Client: Which surface of the target does this antibody Fv cover? The target is the pyrin domain of bovine NACHT, LRR and PYD domains-containing protein 5.

Target: MREAKIAPLSNYGLQWCFEQLGKEEFQTFKALLKEHASESAACSFPLVQVDRADAESLASLLHEHCRASLAWKTSTDIFEKMSLSALSEMARDEMKK

Starting Fv: VH: QVQLQESGPGLVKPSETLSLTCTVSGFSVNDANWHWVRQAPGKGLEWLGVILWSGTTYYNTPFTSRLTISVDTSKNQFSLKLSSVTAADTAVYYCARAESRALDHWGQGTLVTVSS VL: EIVLTQSPDFQSVTPKEKVTITCRASQSVRRFLHWYQQKPDQSPKLLIKHASTLHSGIPSRFSGSGSGTDFTLTINSLEAEDAATYYCQQAFDYPSTFGQGTKLEIK

The predicted pose of the binder on its target:
Amino acid sequence: MREAKIAPLSNYGLQWCFEQLGKEEFQTFKALLKEHASESAACSFPLVQVDRADAESLASLLHEHCRASLAWKTSTDIFEKMSLSALSEMARDEMKK
Amino acid sequence: QVQLQESGPGLVKPSETLSLTCTVSGFSVNDANWHWVRQAPGKGLEWLGVILWSGTTYYNTPFTSRLTISVDTSKNQFSLKLSSVTAADTAVYYCARAESRALDHWGQGTLVTVSS
Amino acid sequence: EIVLTQSPDFQSVTPKEKVTITCRASQSVRRFLHWYQQKPDQSPKLLIKHASTLHSGIPSRFSGSGSGTDFTLTINSLEAEDAATYYCQQAFDYPSTFGQGTKLEIK
């Protein structure tokens, strides 16, 4: 059963960014995130949980296992690789605080 | 090619429930975010809500108690139900697909008149 | 709650001239601003996404610019078929909102 929600929240966090993505884009982000993690020791998080994650839980994984600035930095890099310039610009601004 | 078509009754009595269905062809309803937008005669566009491919819904504030958006995967459709309608709900109703939150495909629209 | 105010509400224009329509947001929507064209008795059609990206199949005489709160849609050389109502939409914050529309007609 699908969950109905009341009025949309004004949310500028990582969950909001992921909710902007269609299914293929979200899966691409997750694939690039896993590739990024294997090439860098910057964040250590359970890659199996990335595969299972929805927008909310992926945002939680990043915040729980990375510092906030690093979670946004990583997301900026991935959005740039995906040519999602509006999202990468927003993520870059959030990385600065 | 992606195509969207609204269907449902064109006339609804006050206090009853407006129920519309959008039939999607050329694309899986499970793979995108789907919106409802309406336009009262001679007026501008009003966003009603969205259902994400994940199943999460967001509704415009005045509609949170009356609006339900849902998906029927077996028919490749998504639907709108708006309860307790009044004459103010008379409008052309559009379904639309979002690509990165831009509404890139729209149905042709269906007029729903709320009248006694 | 983000209000979009378009200017002008109405404009009568000679073919082949340049047309500029503005959209101002009550708070920043970054680049999550889209433009739509709606002809009489038709559904809206996406023209520009994310402030400046031309949607597939849209003639190059259409362009968009801006970021934050101030946005512009430009039609560089107006064609008769461009007579329509134009709407901006912000998709940055829920609820998504539209401008009041700009009606463009041909002299």
């Amino acid at each position: 059963m699908r969950e109905a929600k009341i009025a949309p929240l004004s949310n500028y966090g990582l969950q909001w960014c992921f909710e902007q993505l269609g299914k293929e884009e979200f899966q691409t982000f997750k694939a690039l995130l896993k590739e990024h993690a294997s090439e860098s020791a910057a964040c250590s998080f359970p890659l199996v949980q990335v595969d299972r994650a929805d927008a909310e839980s992926l945002a939680s994984l990043l915040h729980e296992h990375c510092r906030a600035s690093l979670a946004w930095k990583t997301s900026t890099d991935i959005f740039e690789k995906m040519s999602l310039s509006a999202l990468s610009e927003m993520a870059r601004d959030e990385m600065k605080k | 090619q992606v195509q969207l078509q609204e269907s449902g009754p064109g006339l609804v009595k006050p206090s009853e429930t407006l129920s519309l269905t959008c039939t999607v062809s050329g694309f899986s309803v499970n793979d995108a975010n789907w919106h409802w937008v309406r336009q009262a005669p001679g007026k501008g566009l009003e966003w009603l809500g969205v259902i994400l491919w994940s199943g999460t819904t967001y509704y415009n504030t005045p509609f949170t108690s009356r609006l339900t958006i849902s998906v029927d995967t077996s028919k490749n459709q998504f639907s709108l139900k708006l309860s307790s309608v009044t004459a103010a709900d008379t409008a052309v109703y559009y379904c639309a697909r979002a690509e990165s939150r831009a509404l890139d495909h729209w149905g042709q629209g269906t007029l729903v008149t709320v009248s006694s | 709650e983000i209000v979009l105010t378009q200017s002008p509400d109405f404009q009568s224009v000679t073919p082949k001239e340049k047309v500029t329509i503005t959209c101002r947001a009550s708070q920043s929507v970054r680049r999550f601003l889209h433009w739509y064209q709606q002809k009489p008795d038709q559904s809206p059609k996406l023209l520009i996404k994310h402030a400046s990206t031309l949607h597939s199949g849209i003639p190059s005489r259409f362009s968009g610019s801006g970021s934050g709160t101030d946005f512009t849609l430009t039609i560089n050389s107006l064609e008769a078929e461009d007579a329509a109502t134009y709407y901006c939409q912000q998709a940055f914050d829920y609820p998504s909102t539209f401008g009041q529309g700009t009606k463009l007609e041909i002299k």

Consultant: A mostly helical surface. The heavy chain (HC) lies along target Glu19 to Phe26, while the light chain (LC) covers a hydrophobic patch around Trp16 and Met90, edged by acidic Glu89, Asp93 and Glu94. Binder residues carry HC or LC, others are the target's, and numbering is sequential along each chain. Every structure and outcome here is computed, with no measurements involved.

Client: What does HC Y58W do?

Consultant: HC Tyr58 rests against Pro8 and hydrogen-bonds to Glu19. The design ranks lower than the start, our reference. Tryptophan contacts Arg2, Glu3 and Ala4, the pose shifts, and hydrogen bonds to the target backbone disappear, perhaps because the larger ring fits poorly.

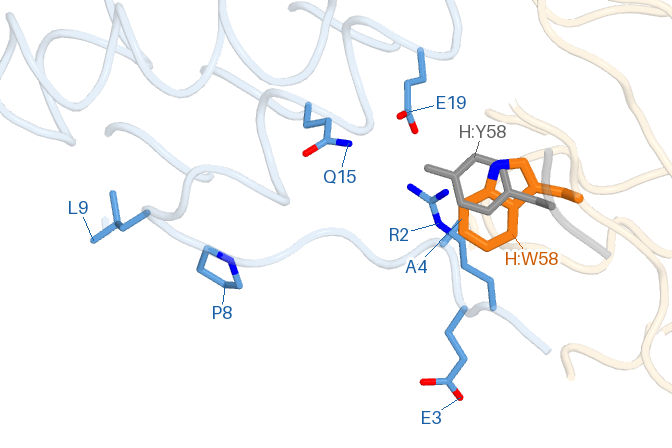
HC Y58W near target Arg2, Pro8 and Glu19, with the old side chain gray, the new orange and target residues blue. Dashes in these pictures mark polar contacts in a single prediction; the description keeps to bonds found in a majority of the models.

Client: And LC R30Y?

Consultant: LC Arg30 touches Met90 and forms salt bridges with Asp93 and Glu94. Tyrosine comes out far behind in the prediction. No reliable pose emerges, so lost charge pairing is only a possible cause.

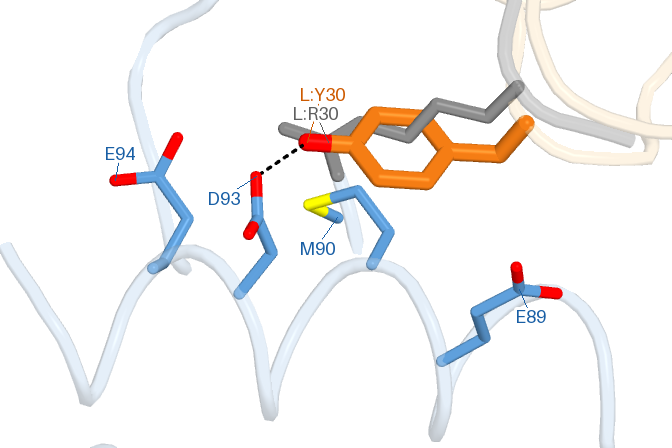
LC R30Y beside target Met90, Asp93 and Glu94.

Client: What about HC N33Q with HC I51D?

Consultant: HC Asn33 hydrogen-bonds to the Glu19 backbone, while HC Ile51 has no consistent target contact. The pair is computed to be strongly unfavorable. The binder's placement is uncertain, and neither mutation can be blamed alone.

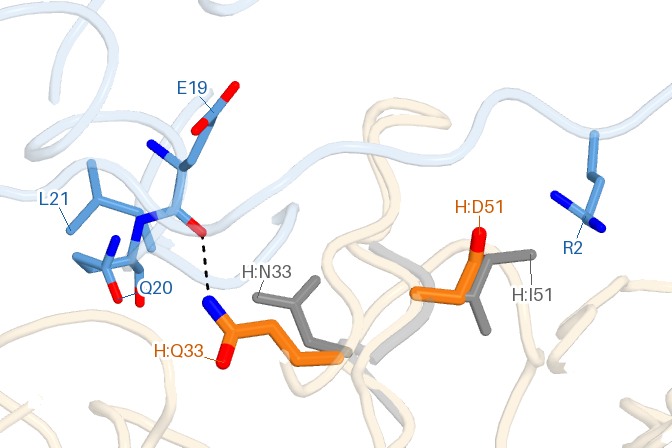
HC N33Q and I51D with target Glu19, Gln20 and Leu21.

Client: How does LC F32L fare?

Consultant: LC Phe32 sits among Trp16, Ala86, Leu87 and Met90. Leucine is predicted to bind far worse. There is no dependable structure, but this patch may need a broad aromatic ring.

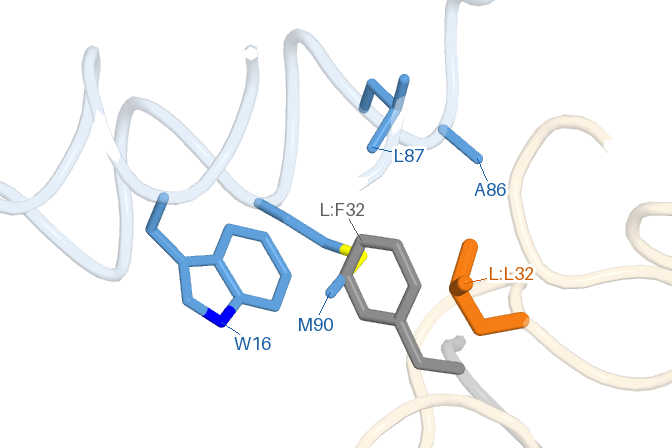
LC F32L among target Trp16, Ala86, Leu87 and Met90.

Client: And LC R31K?

Consultant: LC Arg31 forms a salt bridge with Glu89. The design ranks about level with the reference, which stays. Lysine touches Glu89 in a shifted pose without the bridge, suggesting that pairing is dispensable.

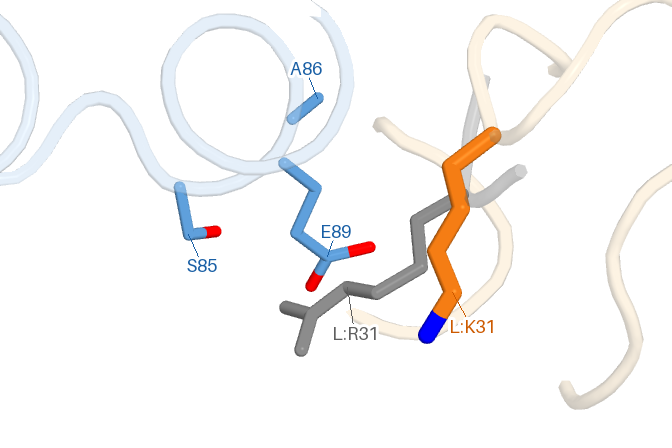
LC R31K near target Ala86 and Glu89.

Client: What happens with HC Y58S?

Consultant: It removes the ring that meets Pro8 and Glu19. The ranking hardly moves, and tyrosine stays. Serine touches Ile6 as the pose shifts, so this position seems to tolerate shrinking better than enlargement.

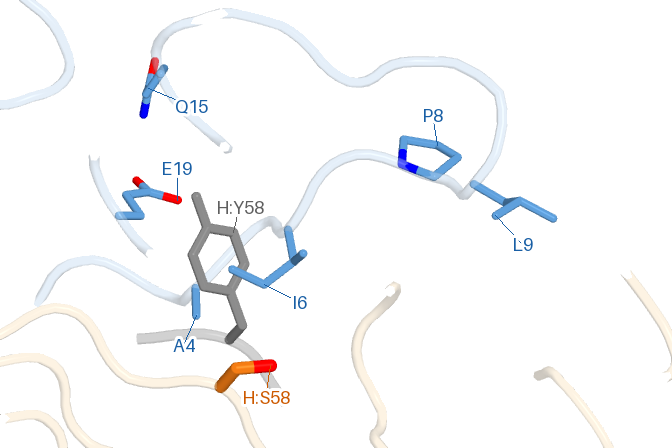
HC Y58S with target Ile6, Pro8 and Glu19.

Client: And LC R30T?

Consultant: A short polar side chain replaces the arginine that reaches Asp93 and Glu94. It ranks far lower. No trustworthy pose results; the starting interface may lean on those salt bridges.

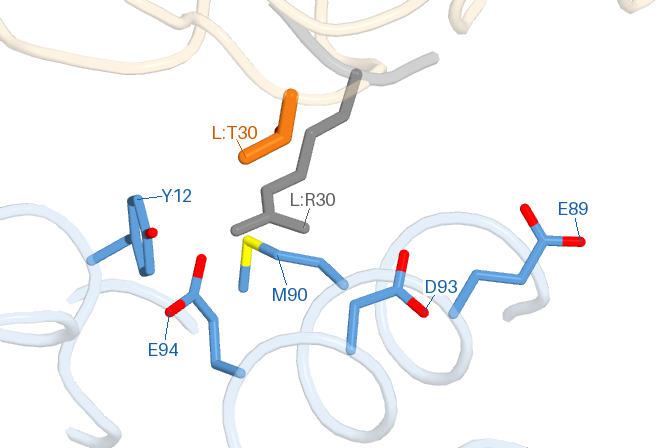
LC R30T near target Met90, Asp93 and Glu94.

Client: What about LC R30I?

Consultant: The same arginine, which also lies against Met90, becomes a branched hydrocarbon. This is computed to be very unfavorable. The pose is unresolved, but hydrophobicity alone apparently cannot replace arginine here.

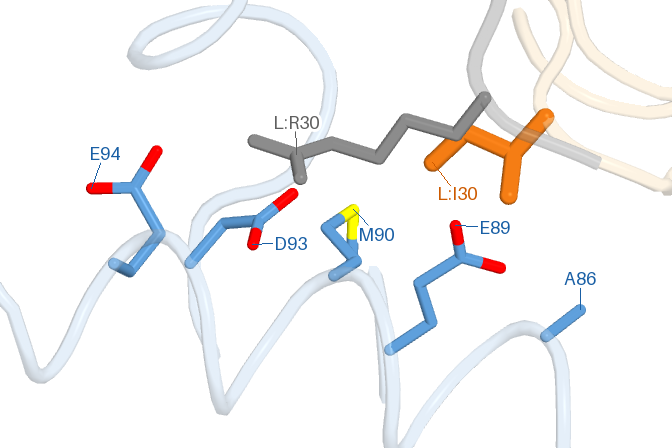
LC R30I beside target Glu89, Met90 and Glu94.

Client: What does LC F92G do?

Consultant: LC Phe92 contacts Tyr12, Trp16 and Met90, and its backbone hydrogen-bonds to Trp16. Glycine is predicted to bind worse. It only grazes Trp16 and the pose shifts, probably reflecting lost hydrophobic cover and a looser loop.

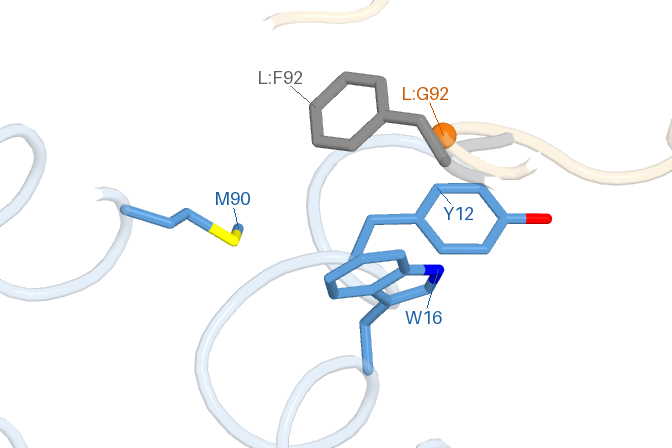
LC F92G with target Tyr12, Trp16 and Met90.

Client: And HC T56K?

Consultant: HC Thr56 merely brushes Lys5. The design comes out ahead in the prediction and becomes the reference. Lysine forms a salt bridge with Glu19, so its reach and positive charge likely put an underused position to work.

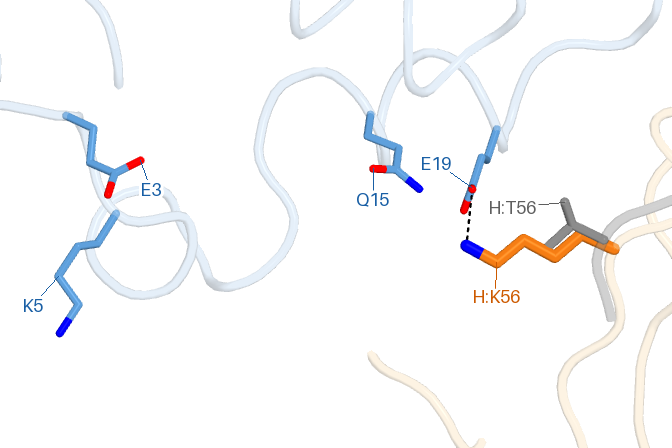
HC T56K near target Lys5 and Glu19.

Client: How does LC R30Y fare on this reference?

Consultant: Here LC Arg30 touches Met90 and pairs with Asp93 and Glu94, close to the like charge of Lys97. The design ranks lower, so arginine stays. Tyrosine contacts Met90 and hydrogen-bonds to Arg2 and Glu94, which may not repay the lost bridges in this setting.

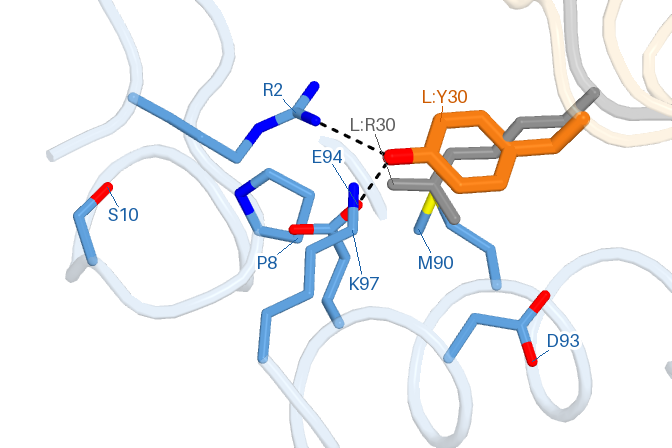
LC R30Y with target Arg2, Met90, Glu94 and Lys97.

Client: What about HC S100I?

Consultant: HC Ser100 skims Gln20, Glu25 and Leu84. Isoleucine ranks slightly higher and joins HC Lys56 in the reference. It nestles against Gln20, Leu21 and Leu87, plausibly adding hydrophobic burial, although the light chain loses some packing.

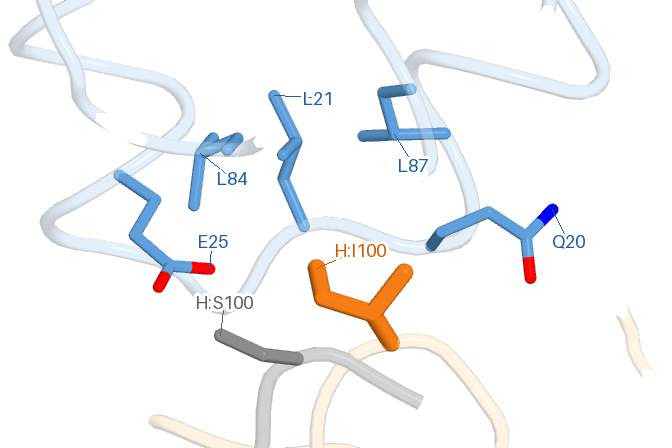
HC S100I among target Gln20, Leu21 and Leu87.

Client: And HC W53L with LC A91T?

Consultant: HC Trp53 hydrogen-bonds to the Leu21 backbone and covers Gly22, Lys23 and Phe26; LC Ala91 lightly touches Trp16. Together the mutations come out far behind in the prediction. Leucine loses the hydrogen bond and Phe26, threonine still only grazes Trp16, and Glu19 loses its bonds to HC Lys56 and HC Tyr58. Removing tryptophan is a plausible cause, but neither mutation is isolated.

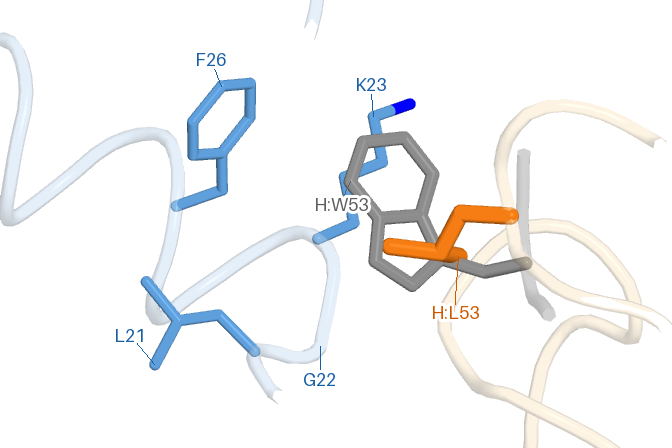
HC W53L beside target Leu21, Gly22, Lys23 and Phe26.

Client: What does LC R30H do?

Consultant: LC Arg30 now pairs with Glu94, still near Lys97. The prediction is essentially unchanged, and the reference stands. Histidine hydrogen-bonds to Tyr12 and lies against it and Met90, which may offset the lost bridge.

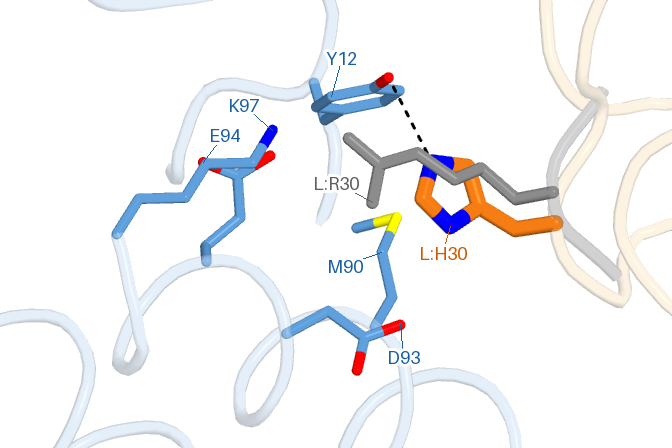
LC R30H near target Tyr12, Met90 and Glu94.

Client: What about HC R101T with LC R30Y?

Consultant: HC Arg101 contacts Trp16 and Gln20, hydrogen-bonding to the latter, while LC Arg30 pairs with Glu94. This design is predicted to bind better and becomes the reference. In a shifted pose, threonine still touches Trp16 and Gln20, while tyrosine meets Met90 and Asp93 and hydrogen-bonds to Glu94. HC Ile100 trades Gln20 and Leu87 for Leu84. Since tyrosine alone ranks lower on earlier references, its effect may depend on context, and neither mutation can take sole credit.

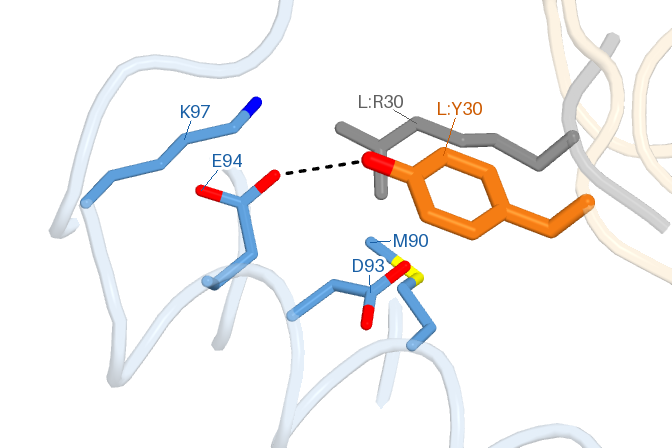
LC R30Y with target Met90, Asp93, Glu94 and Lys97.

Client: And LC R31Y?

Consultant: LC Arg31 lies against Glu89 and forms a salt bridge with it. Tyrosine ranks about the same and is not kept. Its ring contacts Ala86 and Glu89, suggesting packing can stand in for charge here.

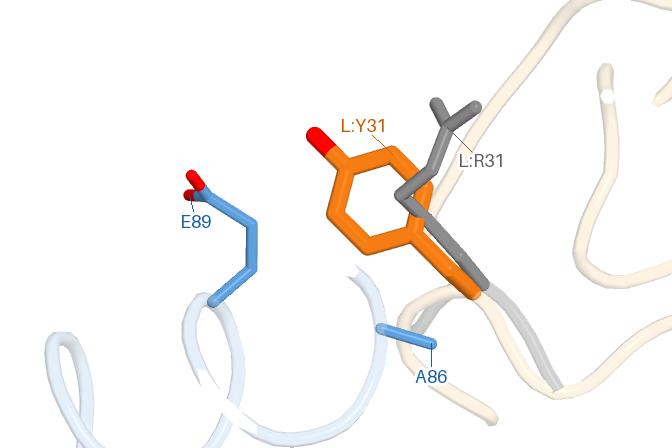
LC R31Y beside target Ala86 and Glu89.

Client: Which design ranks highest overall?

Consultant: The one carrying HC T56K, HC S100I, HC R101T and LC R30Y. It ranks far higher than the start, with a confidently modelled interface.

Its sequence: VH: QVQLQESGPGLVKPSETLSLTCTVSGFSVNDANWHWVRQAPGKGLEWLGVILWSGKTYYNTPFTSRLTISVDTSKNQFSLKLSSVTAADTAVYYCARAEITALDHWGQGTLVTVSS VL: EIVLTQSPDFQSVTPKEKVTITCRASQSVYRFLHWYQQKPDQSPKLLIKHASTLHSGIPSRFSGSGSGTDFTLTINSLEAEDAATYYCQQAFDYPSTFGQGTKLEIK

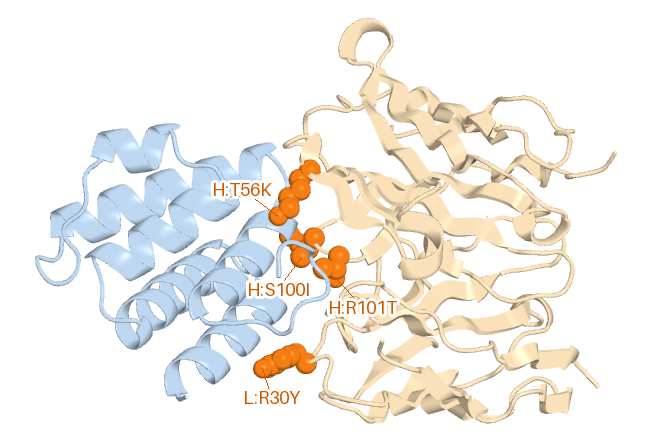
The whole final complex, with the target pale blue, the binder pale orange and side chains that differ from the start as orange spheres.

Client: So what does this target want from a binder?

Consultant: The predictions favor aromatic rings at LC 32 and LC 92 over Trp16 and Met90, a long positive side chain at HC 56 for Glu19, and, modestly, a hydrophobic one at HC 100. The best design also keeps HC Asp31, HC Asn33 and HC Trp53 hydrogen-bonded to the target backbone, though none is mutated alone. LC 31 accepts arginine, lysine or tyrosine. LC 30 depends on context: arginine is favored in the starting design, histidine ties later, and tyrosine comes out ahead only alongside HC Thr101.

The predictions argue against shrinking those light-chain phenylalanines, enlarging HC 58 to tryptophan, or putting threonine or isoleucine at LC 30 in the starting design. They also disfavor HC N33Q with HC I51D, and HC W53L with LC A91T.